# Fitting a nanobody to ribosomal protein bL21

How can a binder grip a patch that is mostly grease and backbone? On the bacterial large ribosomal subunit protein bL21, this site combines hydrophobic strand residues with a glycine-rich loop. The strands offer shapes to pack against, while the loop's backbone offers hydrogen bonds that must compete with water.

Target sequence: MIAVIETSGRQYIVEEGKKIVLQRVKKRNGDAVVFDKVLLISGTGAFEVGNPYLSKASVTGKIVRDTKKKITVWKFKSKVRYRKKKGYTNNYSEVLIESIKH

Starting nanobody: QVQLQESGGGLVQAGGSLRLSCAASGYTYGIYAYGWYRQAPGKEREFVAAIIGDEFTSYADSVKGRFTISRDNAKNTVYLQMNSLKPEDTAVYYCAAVRLDYRPREYWGQGTQVTVSS

Co-folded model of the target and the binder:
Amino acid sequence: MIAVIETSGRQYIVEEGKKIVLQRVKKRNGDAVVFDKVLLISGTGAFEVGNPYLSKASVTGKIVRDTKKKITVWKFKSKVRYRKKKGYTNNYSEVLIESIKH
Amino acid sequence: QVQLQESGGGLVQAGGSLRLSCAASGYTYGIYAYGWYRQAPGKEREFVAAIIGDEFTSYADSVKGRFTISRDNAKNTVYLQMNSLKPEDTAVYYCAAVRLDYRPREYWGQGTQVTVSS
Repeated sequence: MIAVIETSGRQYIVEEGKKIVLQRVKKRNGDAVVFDKVLLISGTGAFEVGNPYLSKASVTGKIVRDTKKKITVWKFKSKVRYRKKKGYTNNYSEVLIESIKH
Repeated sequence: QVQLQESGGGLVQAGGSLRLSCAASGYTYGIYAYGWYRQAPGKEREFVAAIIGDEFTSYADSVKGRFTISRDNAKNTVYLQMNSLKPEDTAVYYCAAVRLDYRPREYWGQGTQVTVSS
């Protein structure tokens, strides 16, 4: 069963038993999360399409870890090749999708 | 409005293959997802496969490894390649499409019969 959810202004395709990566949520590893903005569900006898959301639908997941990603930036000086790394950290949560209720 | 037309159904012996096609016409801009569903006599319509966006695919457990869904956006067509067919795959197969833009809607084809003889 697949759903399309909306959270933090972004859409995610989710499937039961699979992980997604989101902007970090304020929850500990092992905590449950619930997504109630569901746009689309597939996997039964029809597509279920929200306008814009399916009011009786929800997606439940579990936080499995926090993930940080860095972006490396190169700096150069005019006459000498100068290599300096400058990282930016973006915080994400990995969420295991446990159920799609509809 | 979107019209869907399935083709490629027919009679095939067990172990054989068929490729279903579903051509979308009309206002096809913004089709977000396609799906294949099937209904055997006396049973409820059940999910077979879906493709969401360009490449995210999902399958019913009963068809995993045997069926492949794909889409060709230039032709506004979705396909279902069905291999290793079993008599239990006998059903009317329906194509469905979804737009998720300003007014989300689902659209249905009229269905194509697939019959798998033993």

All structures and binding effects here are computed rather than measured, so they may be mistaken. Numbering runs sequentially along each chain, without an antibody scheme. Mutations are always in the binder, and both chains happen to have an F47.

## 1. What does Y34F+G35E+I52S do?

In CDR1, Y34 and G35 graze target F47, while I52 in CDR2 packs against target I2 and I13. The mutant is a far poorer predicted binder, with no reliable pose. Serine may strip away hydrophobic contact and glutamate may bury a charge, but their effects cannot be separated.

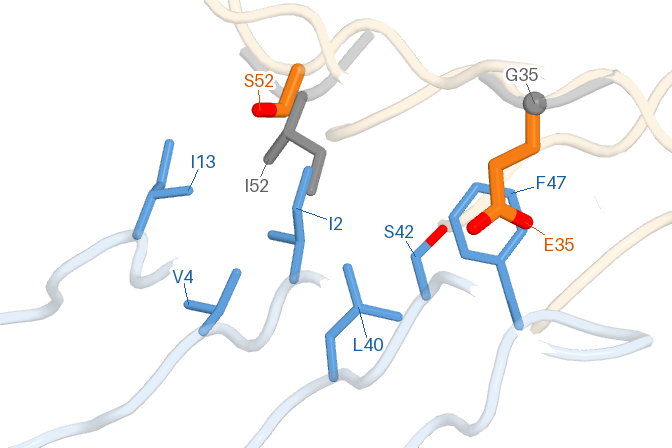
I52S and G35E near target I2, I13 and F47, laid onto the earlier pose, with old side chains gray, new ones orange and target residues blue. The close-ups each come from a single predicted structure, whose polar contacts are dashed; the discussion ignores those that don't recur across predictions.

## 2. How does P104Y compare?

P104 in CDR3 rests on target G50 and N51. The mutation is expected to reduce affinity. Tyrosine adds contacts with target V49 and P52, while binder F47 loses target G43. The larger ring may shift how the nanobody sits.

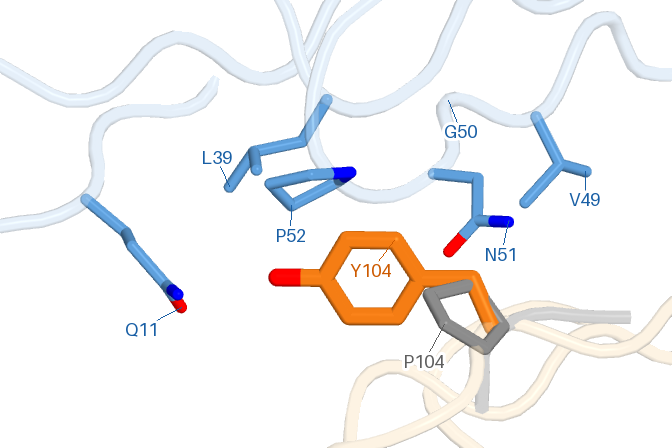
P104Y beside target V49, G50, N51 and P52.

## 3. What follows from G35H+I52L+L100F?

G35 skims target F47, I52 meets target I2 and I13, and L100 in CDR3 lightly touches target L39, L40 and V49. The modelled interaction gets much weaker, and no dependable pose emerges. Crowding by the two new rings is one possible cause.

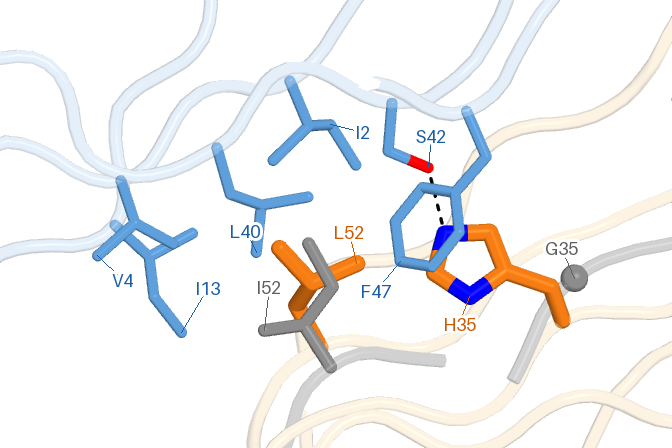
I52L and G35H near target I2, I13 and F47.

## 4. How does S58D+P104H+R105E fare?

S58 in CDR2 contacts target I2, P104 lies on target G50 and N51, and R105 brushes target V49. This mutant is predicted to destabilize the complex severely. Its placement is uncertain, leaving no contacts to interpret, though aspartate seems an awkward neighbour for an isoleucine.

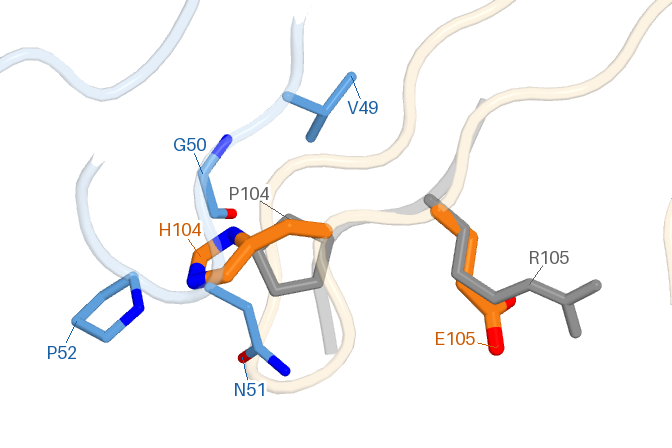
P104H and R105E near target V49 to P52, laid onto the earlier pose.

## 5. What happens with F56V+E106M?

F56 in CDR2 covers target I2 and I13, whereas E106 in CDR3 hardly reaches target V49. Predicted affinity drops sharply, and the model finds no convincing pose. Valine may be too short to replace the ring, although methionine could also contribute.

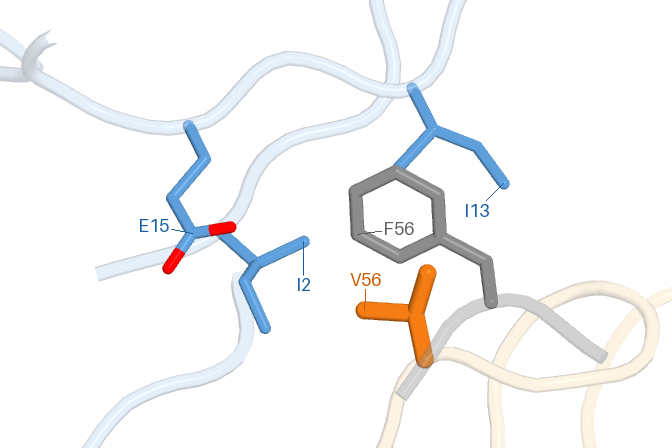
F56V beside target I2, I13 and E15.

## 6. What is the effect of I52V+P104N?

I52 sits against target I2 and I13, and P104 against target G50 and N51. The modelled interaction is essentially unchanged, so the starting design remains the running best. Valine keeps both partners, and asparagine hydrogen-bonds to the backbone of target G50 and P52. Lost contacts with target L40 and G43 may offset those bonds.

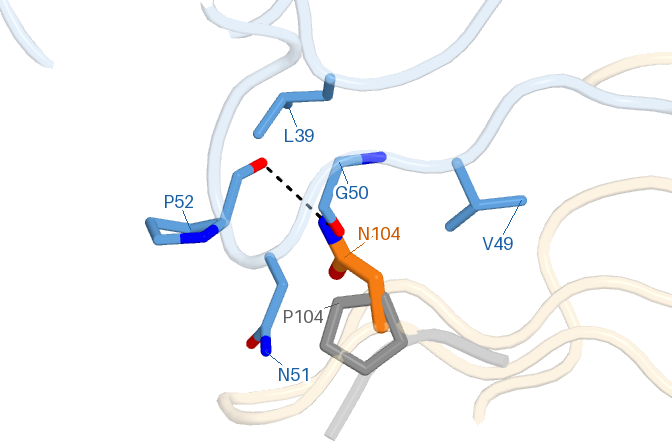
P104N beside target V49, G50 and P52.

## 7. What about I52V+S58H+P104N?

The previous pair returns with a change at S58, which touches target I2. This mutant is a better predicted binder and becomes the running best, carrying all three mutations forward.

H58 retains target I2, reaches target G43 and hydrogen-bonds to target S42, including its backbone. Since the pair alone was neutral, histidine appears to make the difference in this background, probably by combining a flat packing surface with polar ring nitrogens.

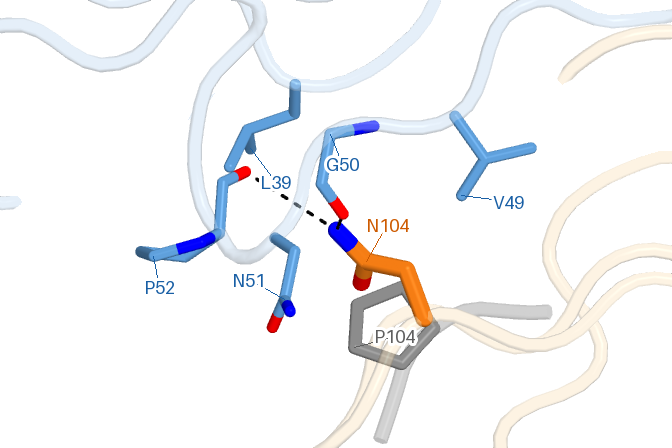
P104N with target V49, G50 and P52.

## 8. Where does Y32I lead?

In the running best, Y32 of CDR1 packs against target V4 and I13. The mutation is predicted to stabilize the complex and is kept. Isoleucine only grazes target V4, I13 and L40, and contacts elsewhere are both gained and lost. They offer no clear explanation, though a smaller side chain might let its neighbours settle.

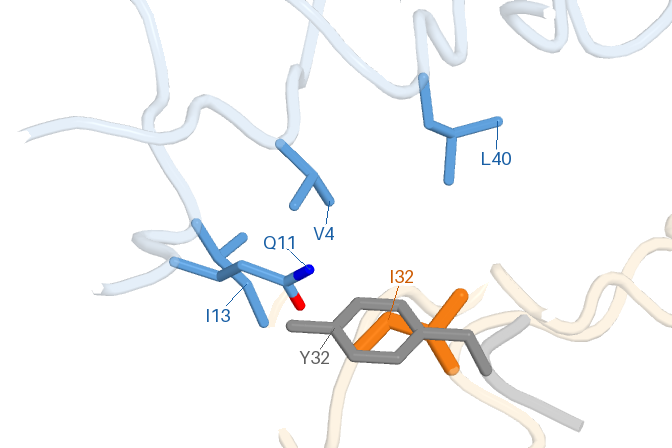
Y32I near target V4, I13 and L40.

## 9. What does D101G+E106R change?

Within CDR3, D101 has no lasting target contact and E106 just brushes target F47. The modelled interaction gets stronger, and both mutations join the running best. R106 packs against target F47 and hydrogen-bonds to its backbone, while G101 remains out of contact. The gain could reflect arginine's reach, the removal of two negative charges or altered loop flexibility.

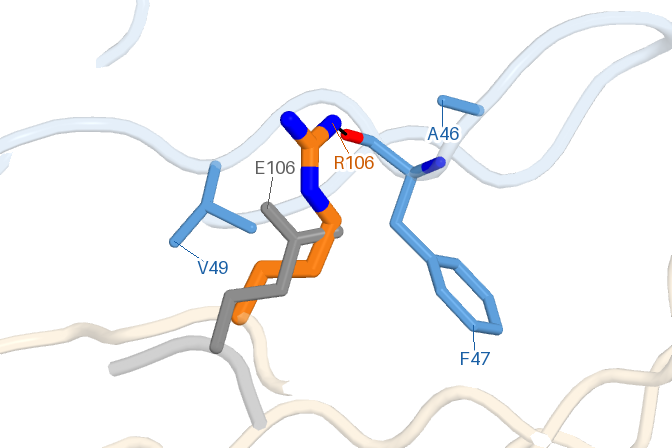
E106R beside target A46, F47 and V49.

## 10. How does V52G play out?

V52 nestles against target I2 and I13. The mutation is expected to reduce affinity greatly, and no trustworthy pose remains. Glycine probably leaves a gap where valine or isoleucine supplied hydrophobic packing, and it may also loosen CDR2.

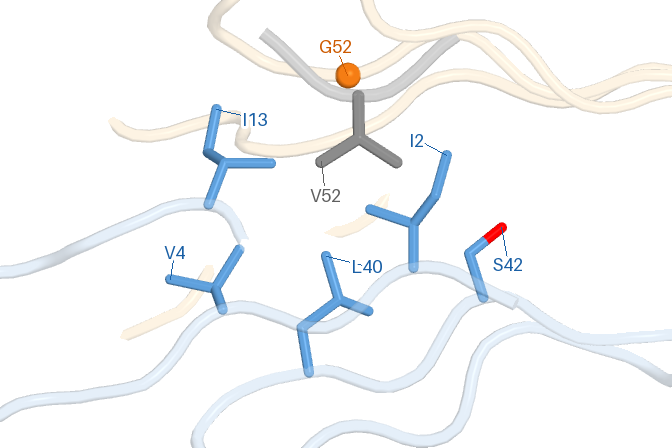
V52G near target I2 and I13, laid onto the earlier pose.

## 11. What comes of Y34F+R105E?

Y34 lies at the fringe of target F47, and R105 at the fringe of target V49. Predicted affinity holds about level, so the running best stays. Both replacements remain peripheral. This suggests that other mutations drove the losses in mutants 1 and 4, although the background has since changed.

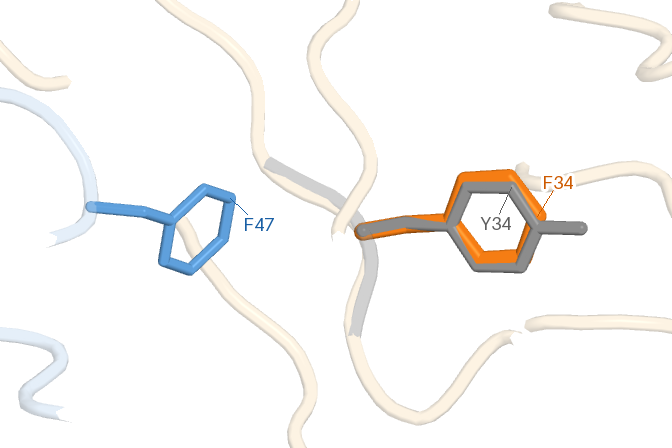
Y34F near target F47.

## 12. What does R106L do?

R106 both packs on target F47 and bonds to its backbone. The mutant is about as good a predicted binder, and arginine is retained. Leucine keeps the packing without the hydrogen bond, suggesting that the bond is dispensable when a hydrophobic side chain covers the ring.

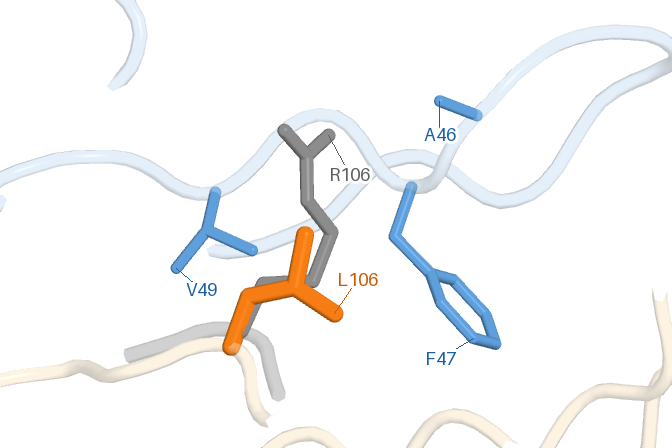
R106L beside target A46, F47 and V49.

## 13. How does H58S+A96M+R106I compare?

H58 engages target I2, S42 and G43, while A96 in CDR3 and R106 both contact target F47. The combination is predicted to destabilize the complex considerably.

Serine still bonds to target S42, but loses its backbone and target I2. M96 stays on target F47, while I106 moves to target V49. Framework residue Y37 also loses target G45 and A46. Methionine's bulk may displace the target loop, but no single mutation can be blamed.

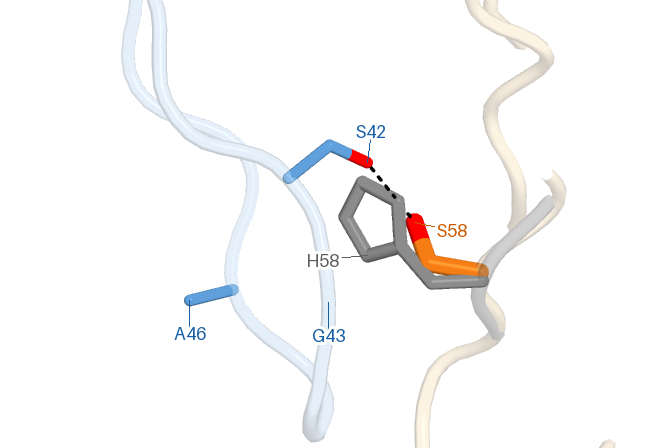
H58S near target S42, G43 and A46, with the old binder laid onto the new pose.

## 14. What happens with F56W+A96Y+N104D?

F56 spans target I2, I13 and E15, A96 touches target F47, and N104 bonds to the backbone of target G50 and P52. The modelled interaction becomes far weaker.

Tryptophan loses target E15, tyrosine stays on target F47, and binder Y37 lets go of target G45. Aspartate makes no stable contact, perhaps because it cannot donate hydrogen bonds as asparagine does. Crowding at position 96 may add to the loss.

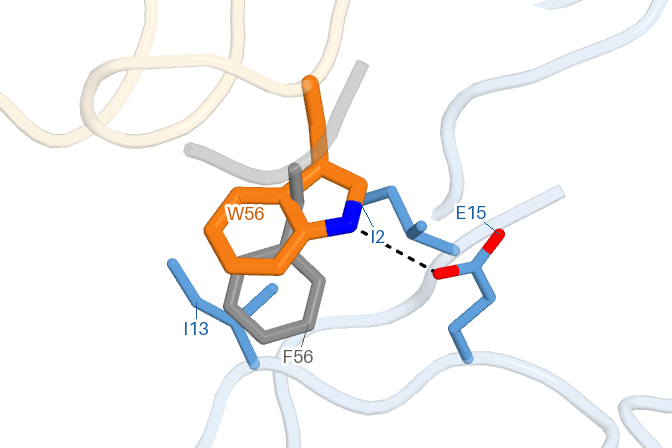
F56W beside target I2, I13 and E15.

## 15. How does L100F fare alone?

L100 now packs against target V4 and L39. The mutant is a much poorer predicted binder. Phenylalanine keeps both partners and adds target L40, while binder F56 loses target E15. These small shifts hardly explain so large a drop, though the rigid ring may fit badly, as it might have in mutant 3.

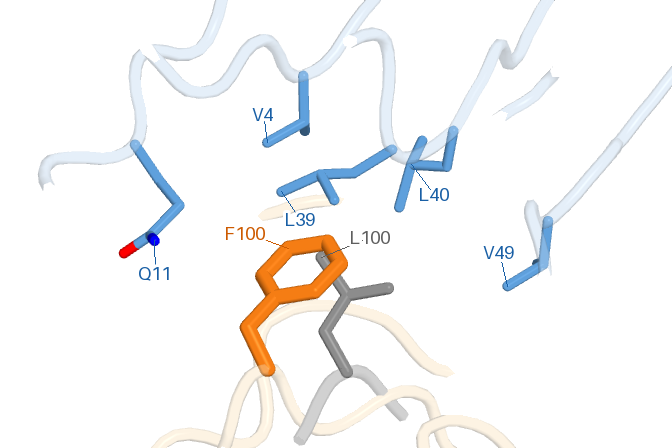
L100F among target V4, L39 and L40.

## 16. What is the effect of G53F?

G53 in CDR2 makes only glancing contact with target I13. Expected affinity falls steeply. The new ring packs against target V4 and I13, but binder Y37 loses target G45 and A46, including a backbone hydrogen bond. Bulk here may tilt the nanobody away from the target loop.

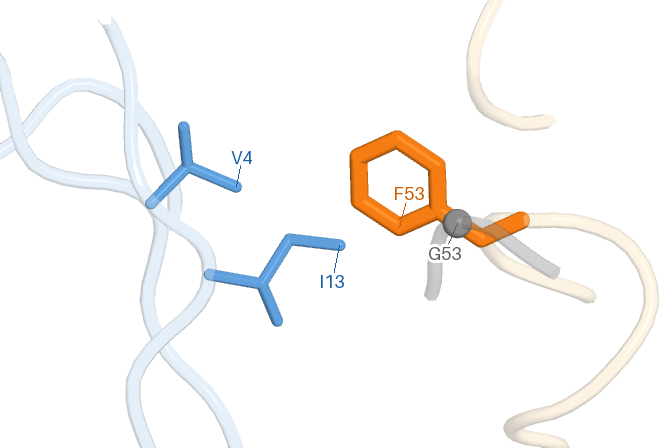
G53F beside target V4 and I13.

## What does this target want from a binder?

The overall best is mutant 9, which carries Y32I+I52V+S58H+D101G+P104N+E106R. It is a far better predicted binder than the starting design, with a confidently modelled interface.

Final sequence: QVQLQESGGGLVQAGGSLRLSCAASGYTYGIIAYGWYRQAPGKEREFVAAIVGDEFTHYADSVKGRFTISRDNAKNTVYLQMNSLKPEDTAVYYCAAVRLGYRNRRYWGQGTQVTVSS

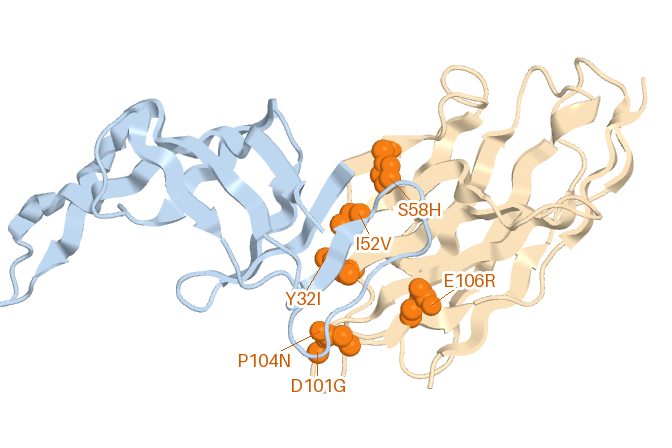
The final complex, with the target pale blue, the binder pale orange and side chains that differ from the start as orange spheres.

The predictions favor closely fitted hydrophobic side chains against the target's strands. Binder V52 and F56 cover target I2 and I13, and L100 meets target V4 and L39. Target F47 is surrounded by binder A33, A50, A96 and V98, along with arginine or leucine at position 106. At position 32, isoleucine is preferred to tyrosine.

In and beside the target loop, the models favor well-placed hydrogen-bond donors. Binder H58, the best-supported polar gain, bonds to target S42. Binder Y37 holds the backbone of target G45 and F47, and N104 holds that of target G50 and P52.

The predictions argue against removing the side chain at binder position 52 or adding aromatic rings at 53, 100 or 104. Bulk at 35 or 96 is also suspect, though tested only in combinations. Extra local contact is a poor guide here, especially when it comes with a loosening of Y37 from the target loop.